A tyrosine stands at the head of a proline-rich loop on our target, a MIP18 family-like domain-containing protein from Parvarchaeum, offering a ring to lean on and a hydroxyl to hydrogen bond with. Facing it is a helical minibinder of 64 residues. Every structure and effect described here comes from computation, so each is plausible but untested by experiment.

The target sequence: MEIKVKEEDVIKGLKQCYDPEIPANIYDLGLVYKIEINGTEVNIVMTLTSPFCPVTDYLVEDIRGKVMDFSGATKVNIDITFDPPWTKDNMTDEARAELGI

The starting binder: SPLRELFRKMILAVHAFKVARKRGASEDALRREAERVGRENGVDAEEILEILRQVRAKWRALAQ

Folding the sequences together gives this model.
């Protein structure tokens, strides 16, 4: 049986990626809008907490590497959008409790 | 590149903060953890603490 990319493993990879300005992982911050899996290819639609983050390219590089490492994906495409814009209400209860808000 | 290095330092600062919060989140705990992480990764602890001051100010504003 060939190994197939599983959404739960993609999510594990996303949880290893941290926002550089808010001390929580990007998945629990609610930055990830969509995960689409086609065989070993993963397409991610996500947003950022700020539209003018100077280190965005390095964050995207980190996400791609972590998702590939945890899921076995051979290709990861990341589409950054600000529609809808991120708000703090997107955060999970776990992230809110950890950040004290 | 300078931006890659900035990203690395920002992530180190986030990890230092998460560990310090698990240990009671005092400012002394934060400084000690920034010093440890700085030593382990070749980064001045004061630089880590400065990044944390800026980051914490930003997310406090978001909590309003």
């Amino acid at each position: 049986m060939e190994i197939k990319v599983k959404e739960e493993d993609v999510i594990k990879g996303l949880k290893q990626c941290y926002d550089p300005e808010i001390p929580a992982n990007i998945y629990d911050l609610g930055l990830v809008y969509k995960i689409e899996i086609n065989g070993t290819e993963v397409n991610i639609v996500m947003t950022l907490t700020s539209p003018f983050c100077p280190v965005t390219d390095y964050l995207v590089e980190d996400i791609r590497g972590k998702v590939m490492d945890f899921s076995g994906a051979t290709k990861v495409n990341i589409d950054i959008t600000f529609d809808p814009p991120w708000t703090k209400d997107n955060m999970t209860d776990e992230a809110r409790a950890e950040l004290g808000i | 590149s300078p931006l890659r290095e900035l990203f690395r330092k920002m992530i180190l600062a986030v990890h230092a903060f998460k560990v310090a919060r698990k240990r009671g989140a005092s400012e002394d705990a934060l400084r000690r953890e920034a010093e440890r992480v700085g030593r382990e990764n070749g980064v001045d602890a004061e630089e880590i603490l400065e990044i944390l001051r800026q980051v914490r100010a930003k997310w406090r504003a978001l909590a309003q």

The binder's first helix runs past that tyrosine, Tyr18, the nearby Pro20 and Pro23, and a target patch around Val55 and Tyr58. Its third helix meets the target's Glu21, Ile22 and C-terminal region. Each step alters the best design so far, the parent sequence, and a change is carried forward only if the result scores above that parent.

What happens if I11A shortens the binder's Ile11, which rests against the target's Tyr18 and Pro20? Predicted binding is sharply reduced, and the binder can no longer be placed on the target with confidence. A methyl group is probably too short to reach the loop from here.

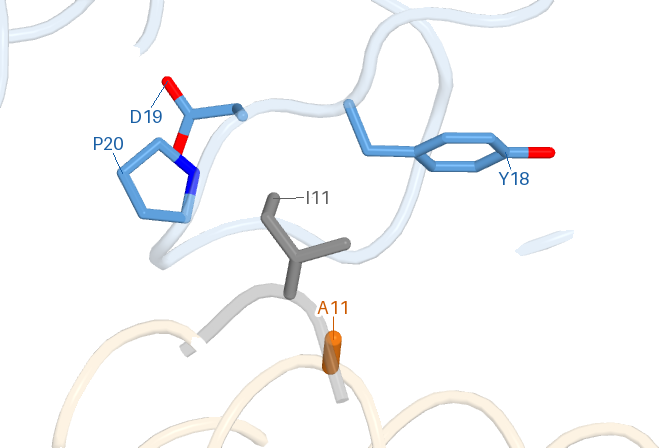
I11A is shown with target Tyr18, Asp19 and Pro20, with the old side chain in gray, the new one in orange and target residues in blue. Here and below, any dashes link polar atoms that lie close in one sampled model; the text counts only contacts that most of the models share.

The binder's Leu3 lies against the target's Tyr58, so how does L3Q, a polar side chain of similar size, compare? It scores below the parent sequence. No reliable arrangement of the complex emerges, but an amide is plausibly a poorer partner than leucine for an aromatic ring.

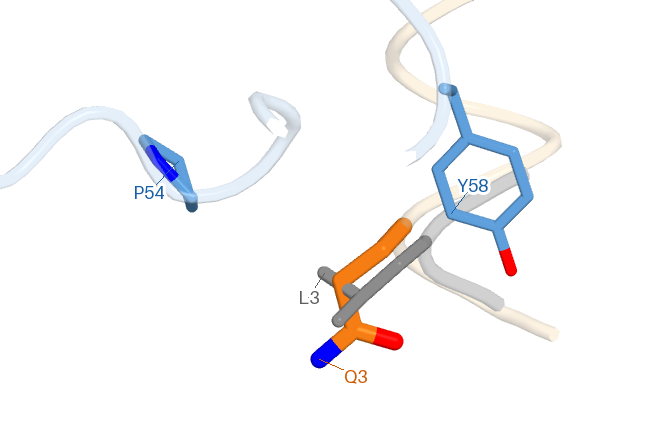
L3Q appears beside target Pro54 and Tyr58.

The binder's Phe7 sits among the target's Pro20, Val55, Tyr58, Leu59 and Asp62. What does F7A do? It is predicted to diminish binding greatly, leaving the binder's position uncertain. The likely reason is that the ring fills a mostly nonpolar hollow that alanine would leave empty.

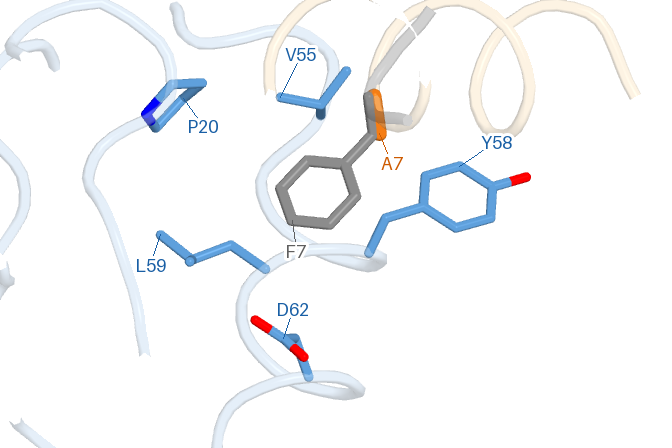
F7A is drawn among target Pro20, Val55, Tyr58, Leu59 and Asp62.

Does it matter if K18R swaps one positive residue for another where the binder's Lys18 touches the target's Tyr18? The change is expected to enhance affinity, and it enters the parent sequence. Arginine hydrogen bonds to that tyrosine, lies against it and the target's Pro23, and forms a salt bridge with the target's Glu98. Nearby, binder Arg21 gains contact with target Leu99. The broad guanidinium group seems able to serve several partners at once.

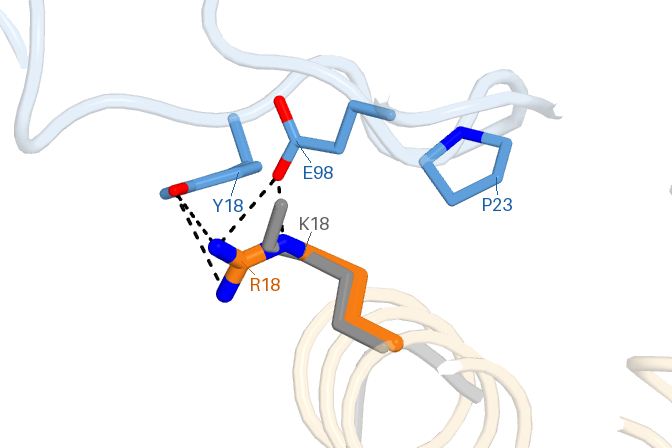
K18R is shown with target Tyr18, Pro23 and Glu98.

With that arginine engaging the target's Tyr18, Pro23 and Glu98, how does an aromatic ring fare in its place, through R18Y? Predicted binding is reduced, so arginine stays. The new ring touches only the target's Tyr18, while binder Arg21 and Leu62 lose contact with target Leu99 and Ile22, respectively. Giving up the salt bridge and hydrogen bond probably contributes.

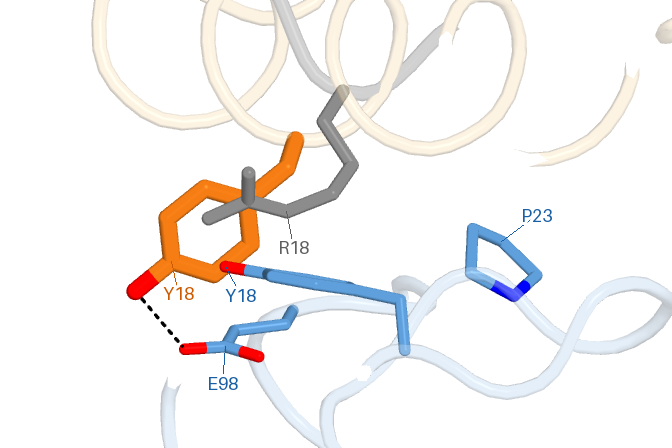
The binder's R18Y appears near target Tyr18, Pro23 and Glu98.

What if L6F enlarges the binder's Leu6, which touches the target's Val55? The design scores far below the parent sequence and yields no trustworthy placement. Both side chains are hydrophobic, so the trouble may be shape, with a rigid ring failing to fit where leucine does.

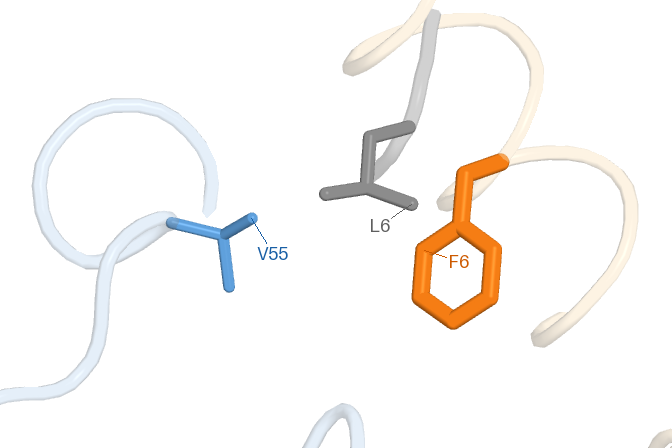
L6F is drawn next to target Val55.

How do the acidic changes L3E and H15E fare together, when binder Leu3 touches target Tyr58 and binder His15 touches target Tyr18? They are expected to reduce affinity. Glu3 still reaches its tyrosine, but Glu15 finds no lasting partner. Binder Met10 also loses target Val55, and binder Ile11 and Val14 lose target Pro20. Charge may suit these aromatic surfaces poorly, though neither change can be blamed alone.

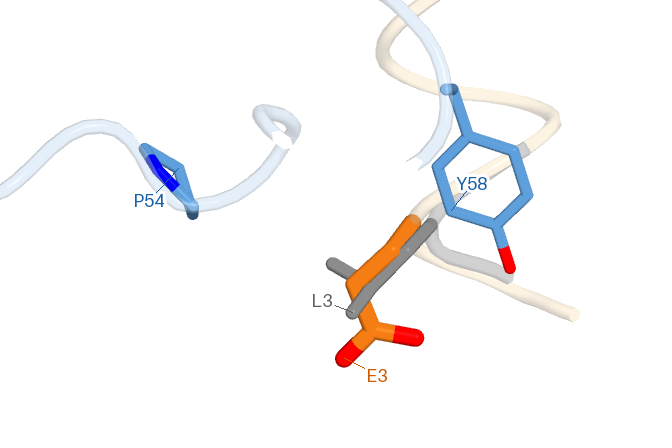
L3E is shown beside target Pro54 and Tyr58.

The binder's Ile11 and Val14 both touch the target's Tyr18 and Pro20, and Val14 also reaches its Pro23. What comes of I11Q with V14G? Predicted binding is improved, and both changes join the parent sequence. Gln11 hydrogen bonds to the backbone of target Tyr18, while Gly14 only grazes Pro23. Binder Met10 loses target Glu21 and Val55, and binder Arg18 loses its hydrogen bond to the tyrosine. Glutamine can reach the loop as alanine presumably could not, and its new bond may outweigh these losses, but this step does not separate the two changes.

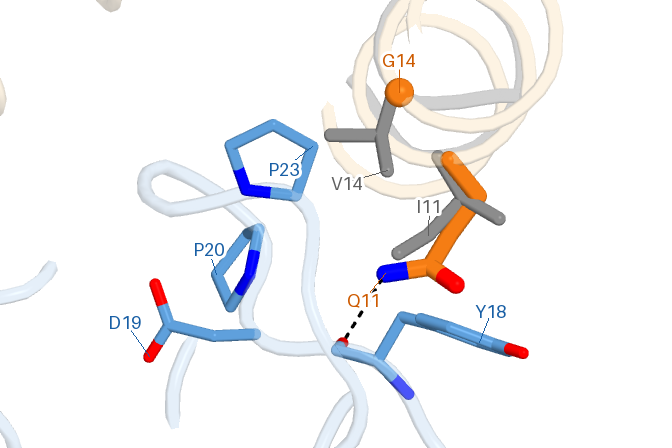
I11Q and V14G appear with target Tyr18, Asp19, Pro20 and Pro23.

At the binder's tail, Gln64 makes a backbone hydrogen bond to the target's Lys88. What does a negative charge, Q64D, do there? Predicted binding is essentially unchanged, and glutamine stays. Aspartate makes the same bond, as one would expect of a contact that does not use the side chain.

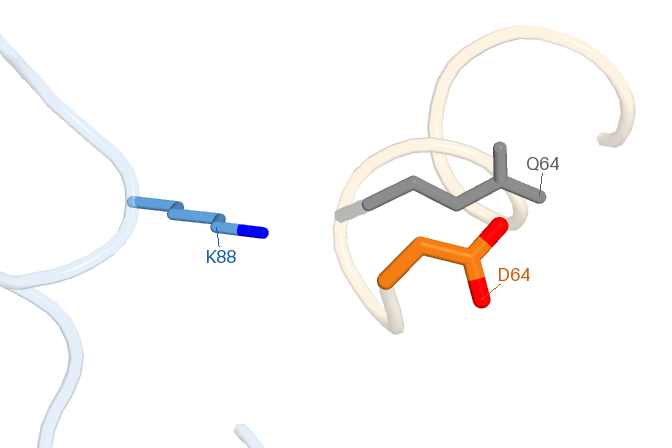
Q64D is drawn with target Lys88.

Binder Arg4 leans on target Tyr58 and forms a salt bridge with Glu61, while binder Lys58 pairs with target Glu21. What if R4M and K58L make both nonpolar? The pair is predicted to diminish binding. Met4 keeps the tyrosine contact, Leu58 touches Glu21, and binder Leu62 gains target Ile22, but the salt bridges are gone. At least one of those charge pairs probably matters more than the added packing.

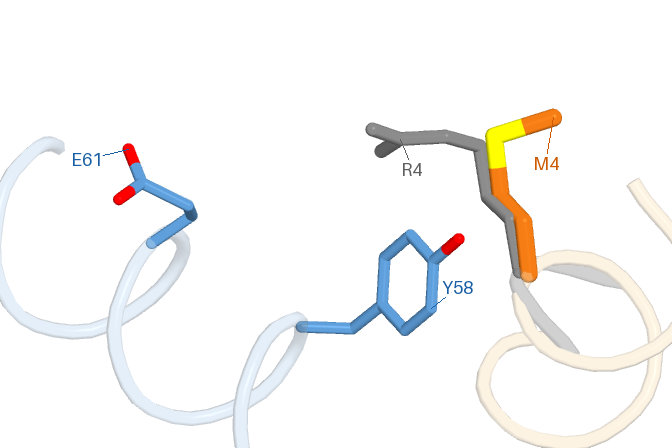
R4M is shown with target Tyr58 and Glu61.

In the current parent sequence, binder Arg21 rests on target Gly100. How does leucine compare, in R21L? It is predicted to boost binding and is carried forward. Leu21 settles against target Leu99, a hydrophobic match that likely helps. Binder His15 regains target Tyr18, and binder Arg18 gains a salt bridge to Glu98 and a hydrogen bond to the Pro23 backbone. These shifts may contribute too, although the binder's Phe7, Val55 and Trp59 lose the target's Pro20, Glu21 and Ile22, respectively.

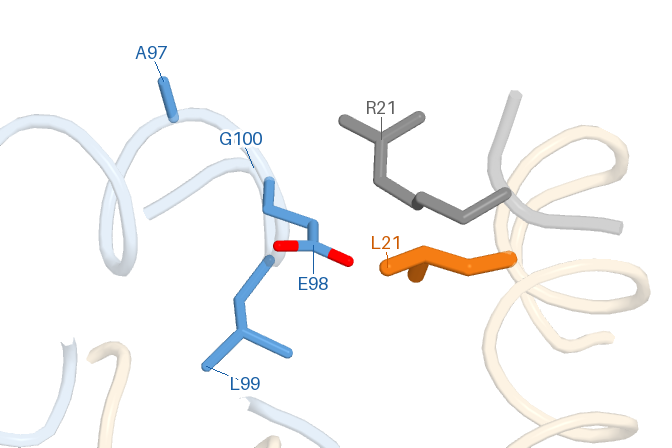
R21L appears beside target Ala97, Glu98, Leu99 and Gly100.

What does F7Y do by adding a hydroxyl to binder Phe7, now surrounded by target Val55, Tyr58, Leu59 and Asp62? It scores about level with the parent sequence and is not kept. Tyrosine retains those neighbors and adds a hydrogen bond to Asp62, whose value may be offset by the cost of drawing both polar groups out of water.

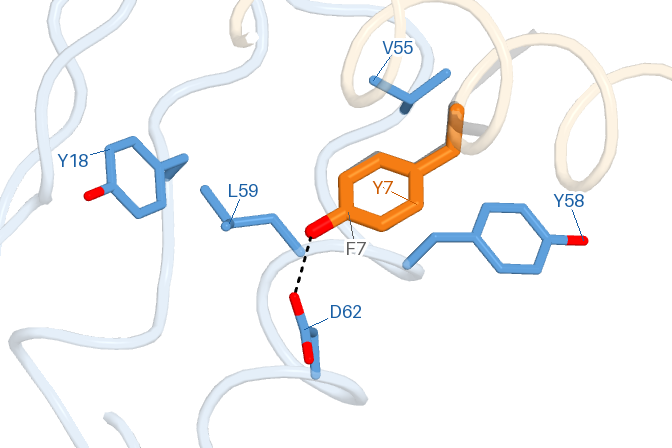
F7Y is drawn among target Tyr18, Val55, Tyr58, Leu59 and Asp62.

Binder Arg4 engages target Tyr58 and Glu61, and binder Met10 touches target Pro20 and Val55. Where do R4H and M10Q lead? Predicted binding hardly moves, and the parent sequence stands. His4 keeps only Tyr58, and Gln10 only Pro20. The Glu61 salt bridge thus looks dispensable here, which hints, without proving it, that K58L was the costlier half of the earlier pair.

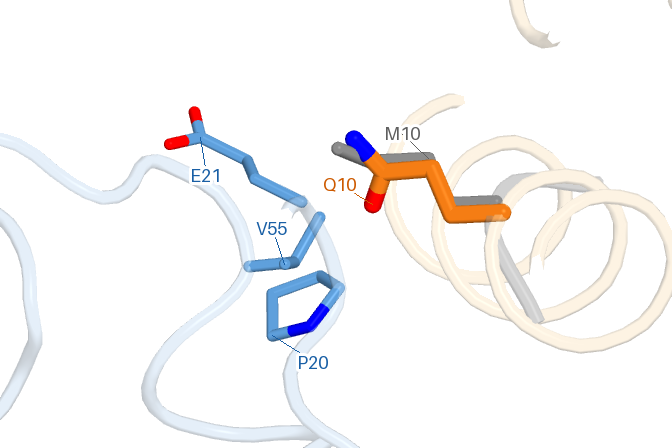
M10Q is shown with target Pro20, Glu21 and Val55.

The binder's Phe17 lies against the target's Pro23, so what follows from F17D? The change is expected to reduce affinity greatly. Aspartate scarcely reaches the proline. Binder His15 loses target Tyr18, and binder Arg18 loses its bond to the Pro23 backbone and its packing against Glu98. New contacts from the third helix to target Glu21, Ile22 and Met91 do not compensate. Aromatic rings pair well with proline, and a short, charged group is probably a poor cover for it.

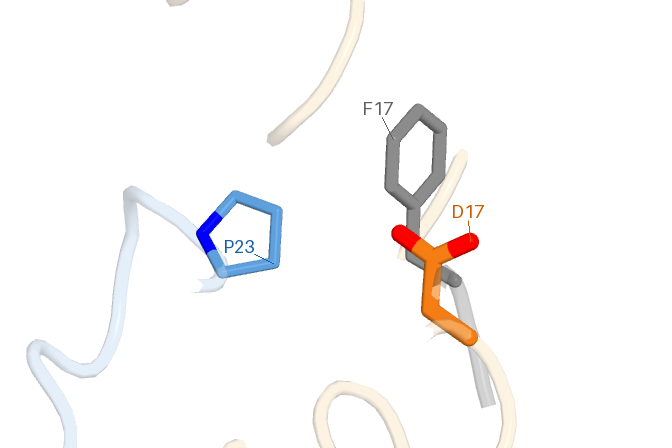
F17D appears next to target Pro23.

Binder Phe7 occupies the hollow by target Val55, Tyr58, Leu59 and Asp62, and binder Leu21 touches target Leu99. What about F7W together with L21I? Predicted binding is about the same, and neither is adopted. Trp7 keeps those contacts and adds target Pro20, while Ile21 still meets Leu99. Binder Trp59 also gains Leu99, but binder Leu3 loses Tyr58. Both positions appear to accept related side chains, although opposing effects could be cancelling.

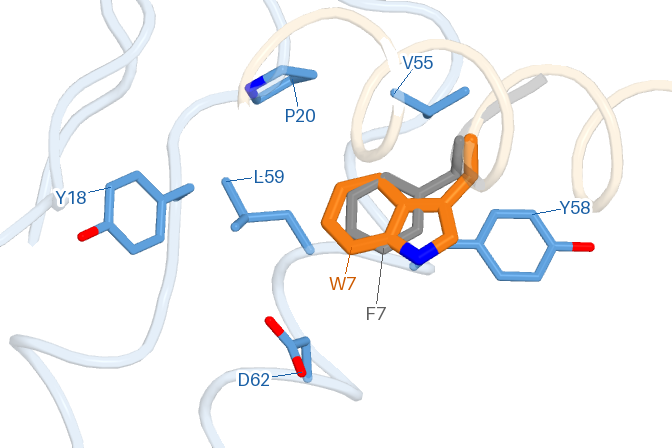
F7W is drawn among target Tyr18, Pro20, Val55, Tyr58, Leu59 and Asp62.

Binder Arg18 now touches target Tyr18, bonds to the Pro23 backbone and pairs with Glu98. What happens when R18K restores lysine? The design scores roughly even with the parent sequence, which keeps arginine. Lysine retains only Glu98, salt bridge included. The original lysine lacked that bridge, as did tyrosine, so the charge pair may be what counts most at this position.

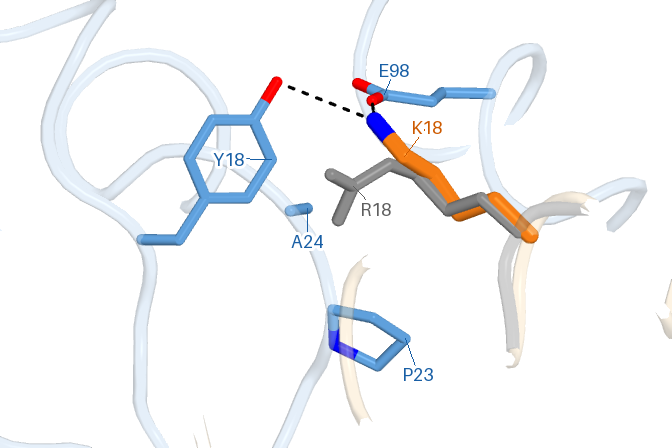
R18K is shown with target Tyr18, Pro23, Ala24 and Glu98.

How do L6P and F7H fare, given that binder Leu6 and Phe7 share the target's Val55, and Phe7 also meets its Tyr58, Leu59 and Asp62? Predicted binding is heavily reduced. Pro6 makes no consistent contact, and His7 keeps only Val55 and Tyr58. Proline can distort a helix, and histidine is smaller and more polar than phenylalanine, so either or both could be responsible.

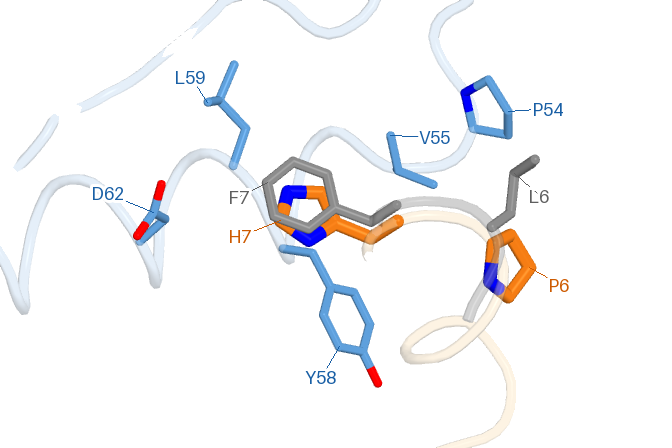
L6P and F7H appear with target Pro54, Val55, Tyr58, Leu59 and Asp62.

What if L3Y puts a ring where binder Leu3 meets target Tyr58? Expected affinity is little changed, and leucine remains. Tyrosine touches both Tyr58 and the target's Pro54. Set beside glutamine and glutamate, this suggests that the position needs nonpolar surface more than a particular shape.

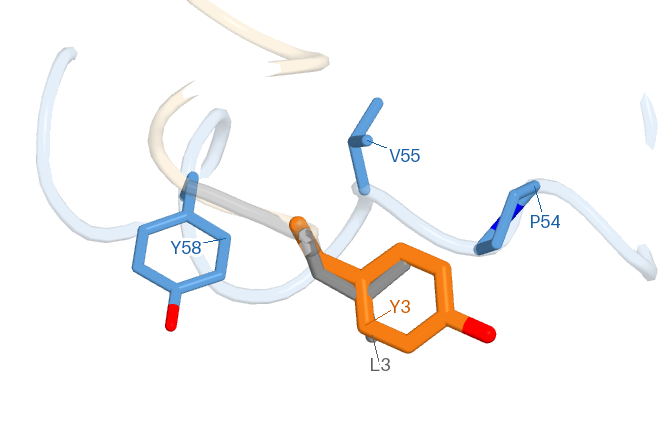
L3Y is drawn beside target Pro54, Val55 and Tyr58.

The binder's Gly14 only brushes the target's Pro23. What does G14I do? It scores above the parent sequence and is kept. Isoleucine lies along the target's Tyr18, Pro20, Glu21, Ile22 and Pro23. Binder Trp59 gains target Leu99, while binder Arg18 loses packing against Glu98 but keeps the salt bridge. The side chain probably fills space that glycine left open, and it may also steady the helix.

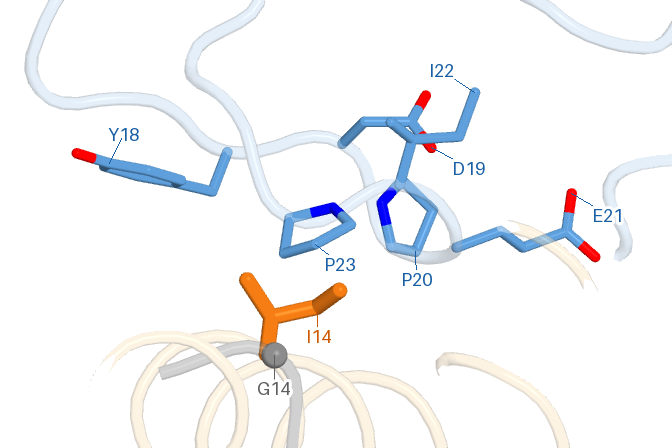
G14I is shown along the target loop from Tyr18 to Pro23.

That design is the best of the series. It carries I11Q, V14I (by way of glycine), K18R and R21L, and its predicted binding is far better than that of the start, with a confidently modelled interface.

Its sequence: SPLRELFRKMQLAIHAFRVALKRGASEDALRREAERVGRENGVDAEEILEILRQVRAKWRALAQ

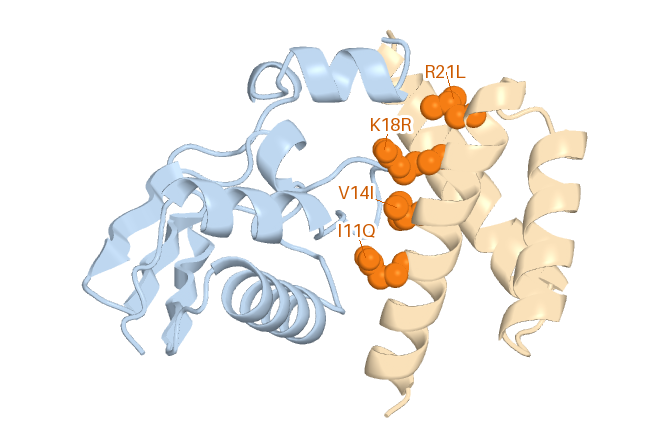
The whole final complex is shown with the target in pale blue, the binder in pale orange and side chains that differ from the start as orange spheres.

What, then, does this target want from a binder? At the patch around its Val55 and Tyr58, the predictions favor a large aromatic residue at binder position 7, whether phenylalanine, tyrosine or apparently tryptophan, supported by leucine at 6 and leucine or tyrosine at 3. Along the target loop from Tyr18 to Pro23, they favor a residue at 11 long enough to reach it, such as glutamine bonding to the backbone, with isoleucine at 14 and phenylalanine at 17. Toward the target's Glu98 and Leu99, they favor a positive charge at 18 and a branched hydrophobic residue at 21. Lysine at binder position 58, opposite target Glu21, seems worth keeping, while positions 4, 10 and 64 appear more forgiving.

The predictions argue against alanine at binder position 7 or 11, phenylalanine at 6, glutamine at 3, aspartate at 17 and tyrosine at 18. On the evidence of paired changes only, they also disfavor proline at 6 with histidine at 7, glutamate at both 3 and 15, and nonpolar residues at both 4 and 58.